Researcher: The target is a putative acetyltransferase from Sinomicrobium: MKDTYVVVSAEEEDFDEIVEVWEASVRATHHFLKEEDIGFFRPLIRSTYLKMLDVRVIKGQDDSILAFTGISGSSIEMLFIHPDTRGTGLGKKLLNYAIAEAGAFRVDVNEANFQARGFYEYMGFKVTGRSELDSTGKPYPILHMELNSMKHTYTTHS

The starting design is a 94-residue minibinder: MTIEEIEEYRKEIKKEAEKGNYPKVMEIIKKVLEELEDSDIEDKKYRKKFMRLIPLVLRALMKIGNEEAQEIAEEIMRFLLSKGLLGGFFGLNI

In silico complex, binder last:
């Protein structure tokens, strides 16, 4: 019944809800971000960033967006799970899609986001570099991670 | 744009933004935009300086908030995406 989550392309009419998923997720997981940071990111994501990405979503039975990813070339630019649906395997499903169908093998995560780092490490990514400042110039280090997939395919466990 | 110009633009934008002189800030940002394609972004030392300037530019554009500022922000973000420099900008995977 609800075990058949499908990854589908986002349409522009989905973008307002996608931004709400992003905001809910970061408020639950990125406690180091200040309100001014969220206020800075939100309009850029809504007006510009999503339009530049290959955006895929998982929708629930009520058509609500439960999770999304945004991909550009080989890079996973965004991957967010609504906090109310965490622990249901949606992140793994989106990541497996990004790897297998879109050929993505790079992701950047905040060093302080231990949950995300652990998730990507569990999925076979490894840290290949570090920047002391985030892309906004603030002292929130970024880990650059790459899938070591020359010998591996994506996994389906969750 | 050179590393020296990056440092000058960063200082000038901070100074004028602190004064609230956003017409001057926009003038400087337009110069940054004109020189964007001449950036030696593949050099690590250059890239580090470049990535300290660009968030200041984007924050200033969002404060200005008019249609012209939005168009410039979009152009800058497209450049950053094309160079793989937006990873981690929205910080924020899972």
């Amino acid at each position: 019944m609800k075990d058949t989550y499908v990854v589908v392309s986002a349409e522009e009419e989905d973008f307002d809800e996608i931004v709400e998923v992003w905001e809910a997720s970061v408020r639950a997981t990125h406690h180091f971000l200040k309100e001014e940071d969220i206020g800075f990111f939100r309009p850029l994501i809504r007006s510009t960033y999503l339009k530049m990405l290959d955006v895929r979503v998982i929708k629930g039975q009520d058509d609500s967006i439960l999770a999304f990813t945004g991909i550009s070339g080989s890079s996973i630019e965004m991957l967010f799970i609504h906090p109310d649906t965490r622990g249901t395997g949606l992140g793994k499903k989106l990541l497996n899609y990004a790897i297998a169908e879109a050929g993505a093998f790079r992701v950047d995560v905040n060093e302080a986001n231990f949950q995300a780092r652990g998730f990507y490490e569990y999925m076979g990514f490894k840290v290949t570099g570090r920047s002391e400042l985030d892309s906004t110039g603030k002292p929130y280090p970024i880990l650059h991670m790459e899938l070591n997939s020359m010998k591996h395919t994506y996994t389906t466990h969750s | 744009m050179t590393i020296e110009e990056i440092e000058e633009y960063r200082k000038e934008i901070k100074k004028e933004a602190e004064k609230g002189n956003y017409p001057k800030v926009m003038e400087i940002i337009k110069k940054v935009l004109e020189e964007l394609e001449d950036s030696d972004i593949e050099d690590k030392k250059y890239r580090k300086k470049f990535m300290r300037l660009i968030p200041l530019v984007l924050r200033a554009l969002m404060k200005i908030g008019n249609e012209e500022a939005q168009e410039i922000a979009e152009e800058i973000m497209r450049f950053l995406l094309s160079k793989g420099l937006l990873g981690g900008f929205f910080g924020l995977n899972i």

Where do they meet?

Modeller: Binder helices 3 and 4 cover target Phe40, Leu44, Thr48 and Met52, while the binder's tail loop reaches target strand residues Glu77, Leu79 and Asp108. All structures and binding outcomes here are computed predictions, not measurements.

Researcher: Binder Leu86 touches target Tyr49, and binder Phe89 touches target Phe40, Leu44, Ser135 and Thr136. Is L86Y/F89S neutral?

Modeller: No, it is predicted to be highly detrimental. No reliable pose emerges, though serine plausibly leaves the ring's space empty.

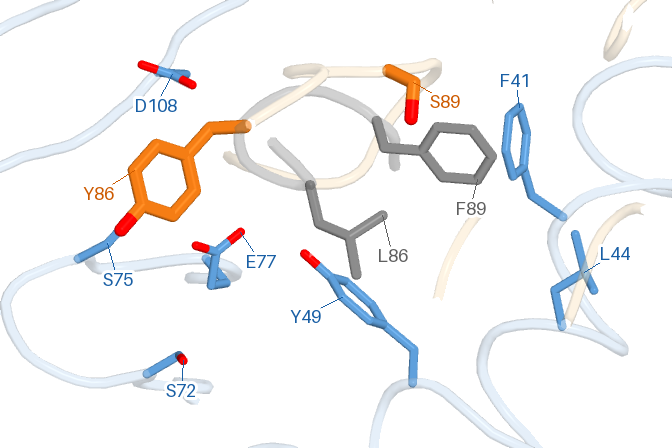
L86Y/F89S near target Phe41, Leu44 and Tyr49, with old side chains gray, new ones orange and target residues blue. Dashes in these pictures mark polar contacts in a single prediction; the text goes by what most predictions agree on, which may be fewer bonds.

Researcher: Binder Leu81 meets target Met52, Ser72 and Glu77; binder Leu92 meets a target patch including His30 and Phe80. Is L81P/L92V bad news?

Modeller: Yes, predicted binding is far worse. The mutant's placement is uncertain, but proline may disrupt helix 4.

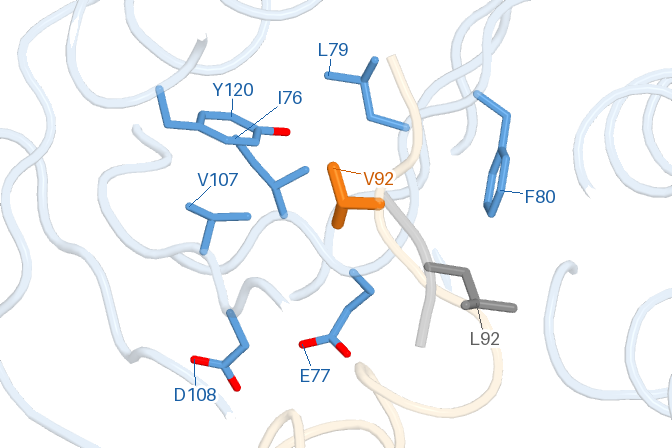
L92V near target Leu79, Phe80 and Val107.

Researcher: Binder Arg59 touches target Phe40; binder Ile94 touches target Leu79, Ile81, Ala116 and Phe119. Classify the effect of R59Y/I94L.

Modeller: Predicted binding decreases. Without a dependable pose, contacts cannot explain why.

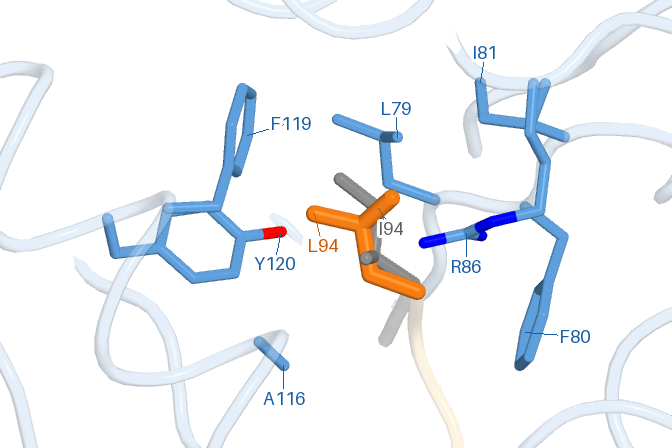
I94L among target Leu79, Ile81, Ala116 and Phe119.

Researcher: L81N/F90Y changes the leucine beside target Met52 and the ring against target Phe41, Leu44, Ile45 and Tyr49. Where does it stand?

Modeller: Far behind the start in predicted binding, with no trustworthy pose. Added polarity may suit these largely greasy surfaces poorly.

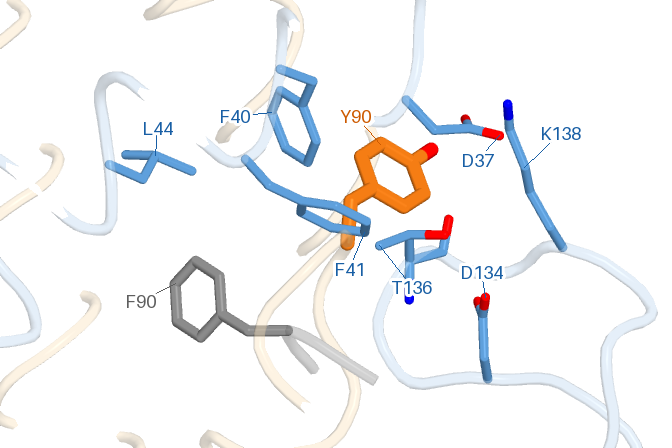
F90Y laid onto the earlier design's pose, near target Phe40, Phe41 and Leu44.

Researcher: Binder Gly87 hydrogen-bonds through its backbone to target Glu77 and Ser135, and binder Ile94 rests against target Leu79. With only G87S/I94N, would binding stay the same?

Modeller: No, it is expected to increase, making this the working design. Binder Ser87 keeps the target Glu77 bond and trades Ser135 for Asp108. Binder Asn94 loses the packing but keeps a backbone bond to target Leu79. A hydroxyl beside an acid may explain the gain, though neither swap is isolated.

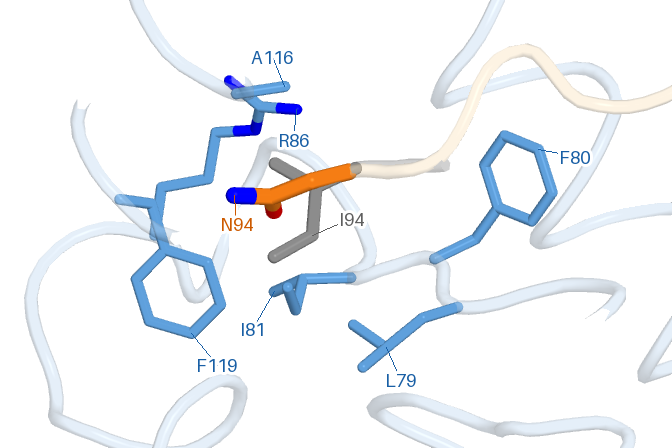
I94N near target Leu79, Ile81 and Phe119.

Researcher: Binder Gln70 now grazes target Ser47, while binder Asn93 hydrogen-bonds to target Leu79, Asp108 and Asn113. Does binding rise after Q70A/N93K?

Modeller: No, it is predicted to fall. Binder Ala70 has no lasting contact, and Lys93 shifts to the backbone of target Ile76 and Glu77. Lysine may poorly replace an amide that both donates and accepts hydrogen bonds.

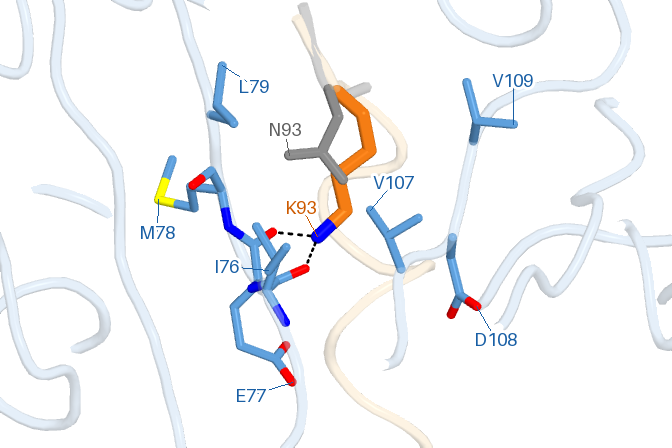
N93K near target Ile76, Glu77 and Asp108.

Researcher: Binder Met62 touches target Pro43 and Leu44, and binder Leu92 now touches target His30. Is M62L/L92A neutral?

Modeller: No, it is predicted to help, and both swaps stay. Binder Leu62 adds target Phe40. Binder Ala92 nestles against target Val109 and Asn110, its backbone bonding to His30 and Asn110. A smaller side chain may let the tail settle closer, though either swap could be responsible.

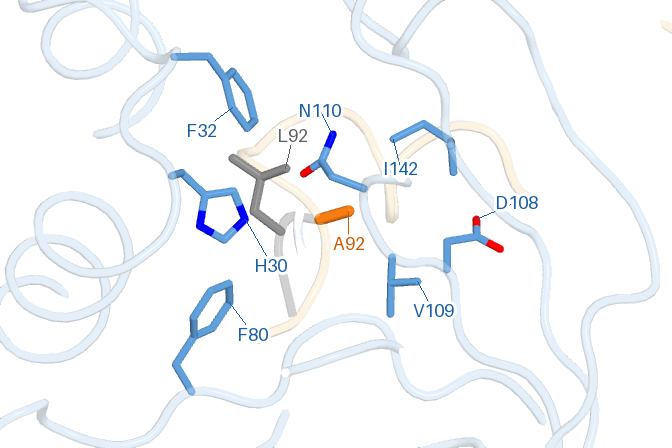
L92A near target His30, Val109 and Asn110.

Researcher: Binder Leu81 and Leu86 still cover target Met52 and Tyr49, respectively. Is L81Y/L86I bad news?

Modeller: Yes, modelled binding drops sharply, leaving no credible pose. Tyrosine's bulk or isoleucine's branching may fit badly.

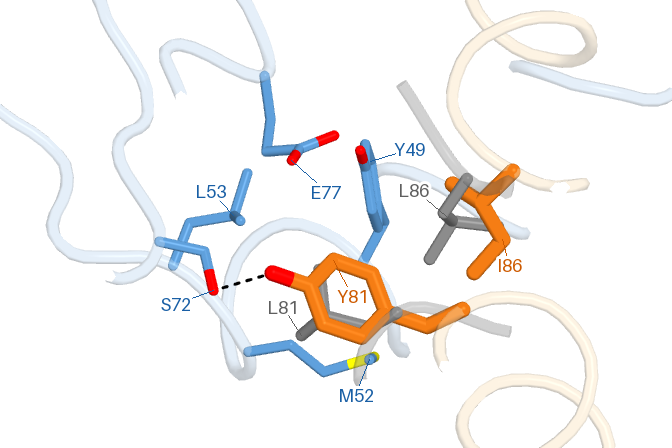
L81Y/L86I near target Tyr49, Met52 and Glu77.

Researcher: Binder Arg59 now forms a salt bridge with target Asp37, and binder Asn93 bonds to the target backbone at Ile76 through Leu79 and Asp108. How would you classify R59M/N93I?

Modeller: As a large predicted decrease. Binder Met59 retains only target Phe40, and binder Ile93 merely brushes target Asn113. Isoleucine's side chain cannot hydrogen-bond, which probably contributes.

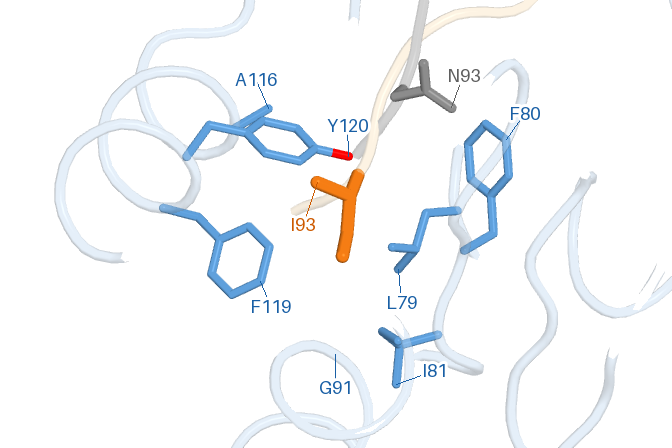
N93I near target Leu79, Phe80 and Tyr120.

Researcher: Binder Arg59 also lies near positively charged target Lys138, while binder Ala73 has no steady partner. Where does R59Y/A73I stand?

Modeller: Ahead in predicted binding, so it becomes the working design. Binder Tyr59 keeps target Phe40, shedding both the salt bridge and the like-charge pairing, and binder Ile73 reaches target Thr48. That added packing may help. R59Y also appears in an earlier losing pair, so its own contribution is unclear.

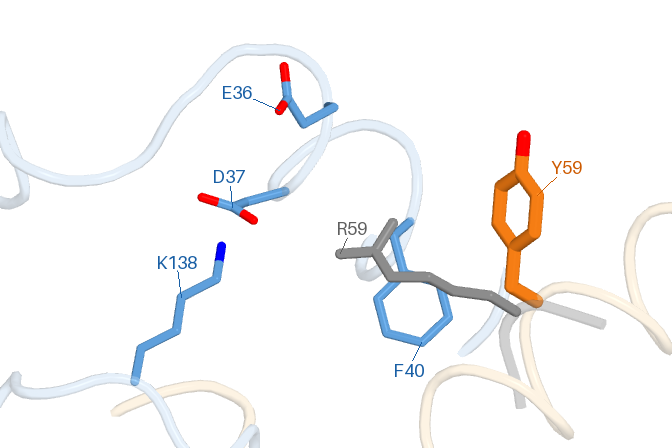
R59Y near target Asp37, Phe40 and Lys138.

Researcher: Binder Pro55 rests on target Phe40 and Thr136, and binder Ile73 on target Thr48. With only P55S/I73A, would binding hold steady?

Modeller: No, it is expected to decrease greatly. Binder Ser55 scarcely reaches those partners and Ala73 loses contact, suggesting that nonpolar coverage by the helices matters.

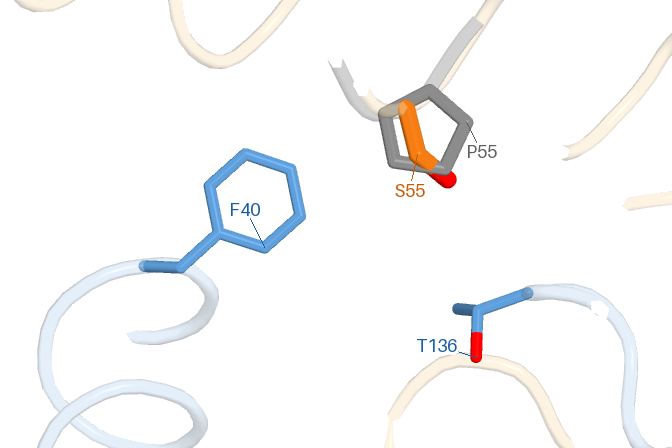
P55S beside target Phe40 and Thr136.

Researcher: Binder Tyr59 touches target Phe40; binder Phe89 touches target Phe40, Phe41, Ser135 and Thr136. Does binding rise after Y59K/F89M?

Modeller: Yes, it rises in the prediction, and both swaps carry forward. Binder Lys59 keeps target Phe40, while binder Met89 keeps only target Ser135 and Thr136. These contacts do not explain the gain.

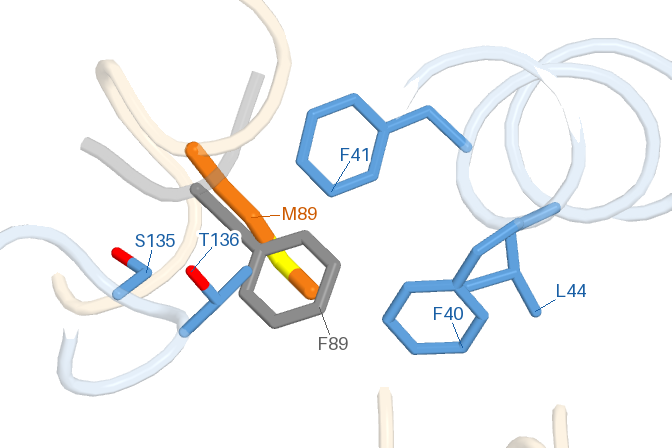
F89M near target Phe40, Ser135 and Thr136.

Researcher: Binder Leu62 covers target Phe40, Pro43 and Leu44, and the backbone of binder Leu85 bonds to target Ser135. Is L62A/L85F neutral?

Modeller: No, it is predicted to be detrimental. Binder Phe85 preserves the bond, but Ala62 loses its partners, probably being too short.

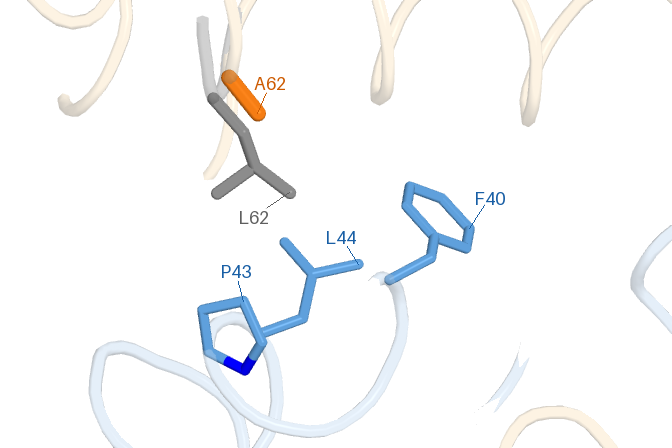
L62A beside target Phe40, Pro43 and Leu44.

Researcher: Binder Leu86 touches target Tyr49, while binder Asn93 now only skims the target around Leu79 and Asn113. Is L86N/N93Y bad news?

Modeller: Yes, predicted binding weakens. Binder Asn86 still meets target Tyr49, and binder Tyr93 engages target His30, Leu79, Phe80, Asn113 and Ala116. Burying a polar amide at binder position 86 may outweigh the added contacts.

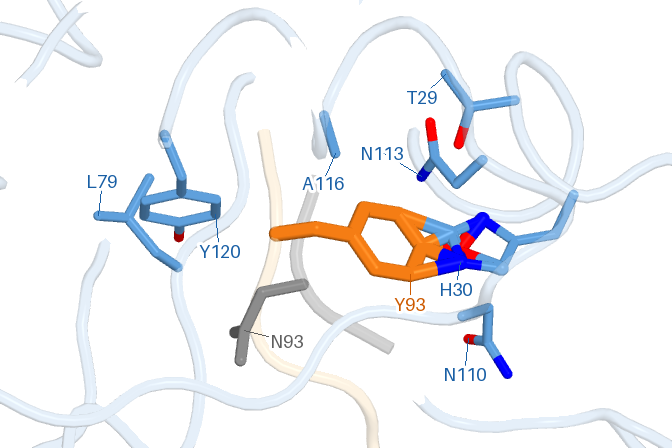
N93Y near target His30, Leu79 and Asn113.

Researcher: Binder Leu85 bonds to target Ser135, and binder Ser87 to target Glu77 and Asp108. Classify the effect of L85K/S87A.

Modeller: Computed binding decreases. Both backbone bonds survive, but the hydrogen bond to target Asp108 disappears, which suggests the serine hydroxyl is useful.

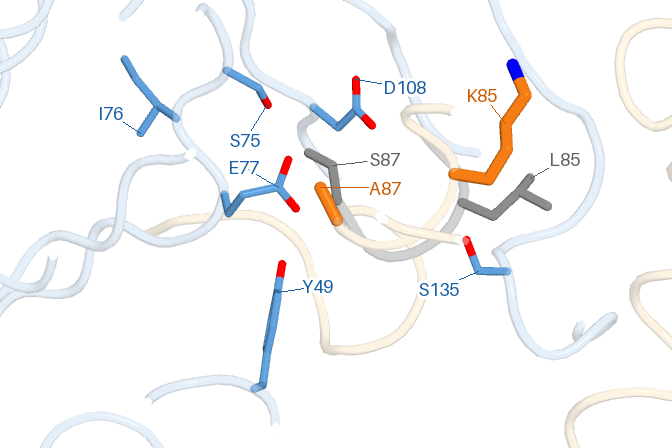
L85K/S87A near target Glu77, Asp108 and Ser135.

Researcher: Binder Met77 lies against target Leu44, Thr48, Tyr49 and Met52, and binder Met89 against target Ser135 and Thr136. Where does M77Y/M89Y stand?

Modeller: Behind the working design in predicted binding. Binder Tyr77 keeps the same partners, while Tyr89 moves to target Phe41. Backbone bonds from the tail to target Ser135 and Trp22 vanish, so the rings may displace it.

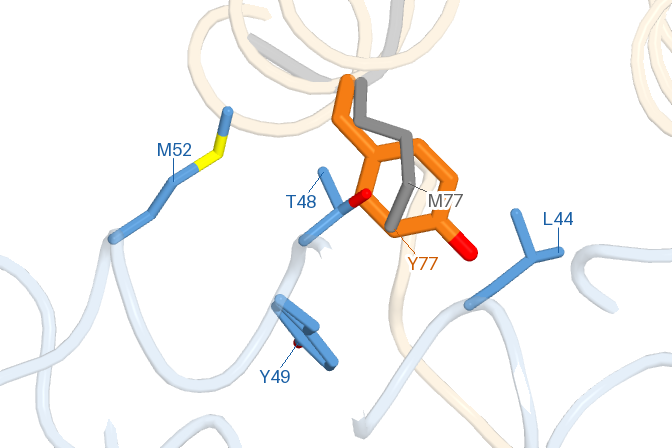
M77Y among target Leu44, Thr48, Tyr49 and Met52.

Researcher: Which design is best overall?

Modeller: The one carrying R59K/M62L/A73I/G87S/F89M/L92A/I94N, predicted to bind far better than the start, with a confidently modelled interface: MTIEEIEEYRKEIKKEAEKGNYPKVMEIIKKVLEELEDSDIEDKKYRKKFMRLIPLVLKALLKIGNEEAQEIIEEIMRFLLSKGLLSGMFGANN

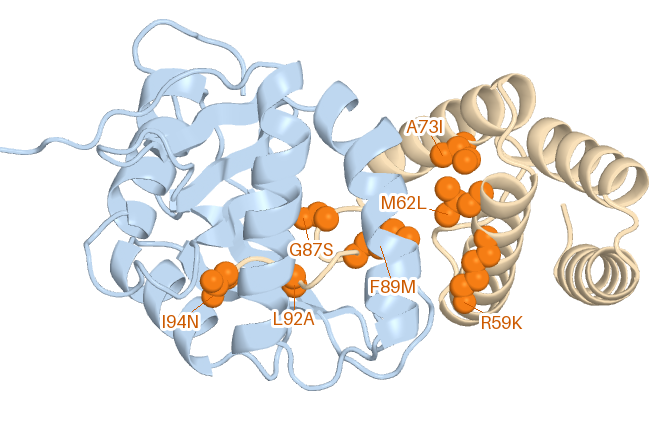
The final complex, with the target pale blue, the binder pale orange and side chains that differ from the start as orange spheres.

Researcher: What does this target want from a binder?

Modeller: The predictions favor nonpolar helix side chains: binder Pro55, Leu58 and Leu62 around target Phe40, and binder Ile73, Met77 and Leu81 across target Thr48 and Met52. In the tail, they favor binder Leu86 and Phe90 against target Tyr49, a hydroxyl at binder position 87 for target Asp108, flexible binder Met89 beside target Thr136, and small binder Ala92.

They disfavor shrinking binder positions 55 and 62, replacing Leu81, Leu86 or Asn93, and placing tyrosines at both 77 and 89. Because the swaps come in pairs, each single-position preference remains an inference.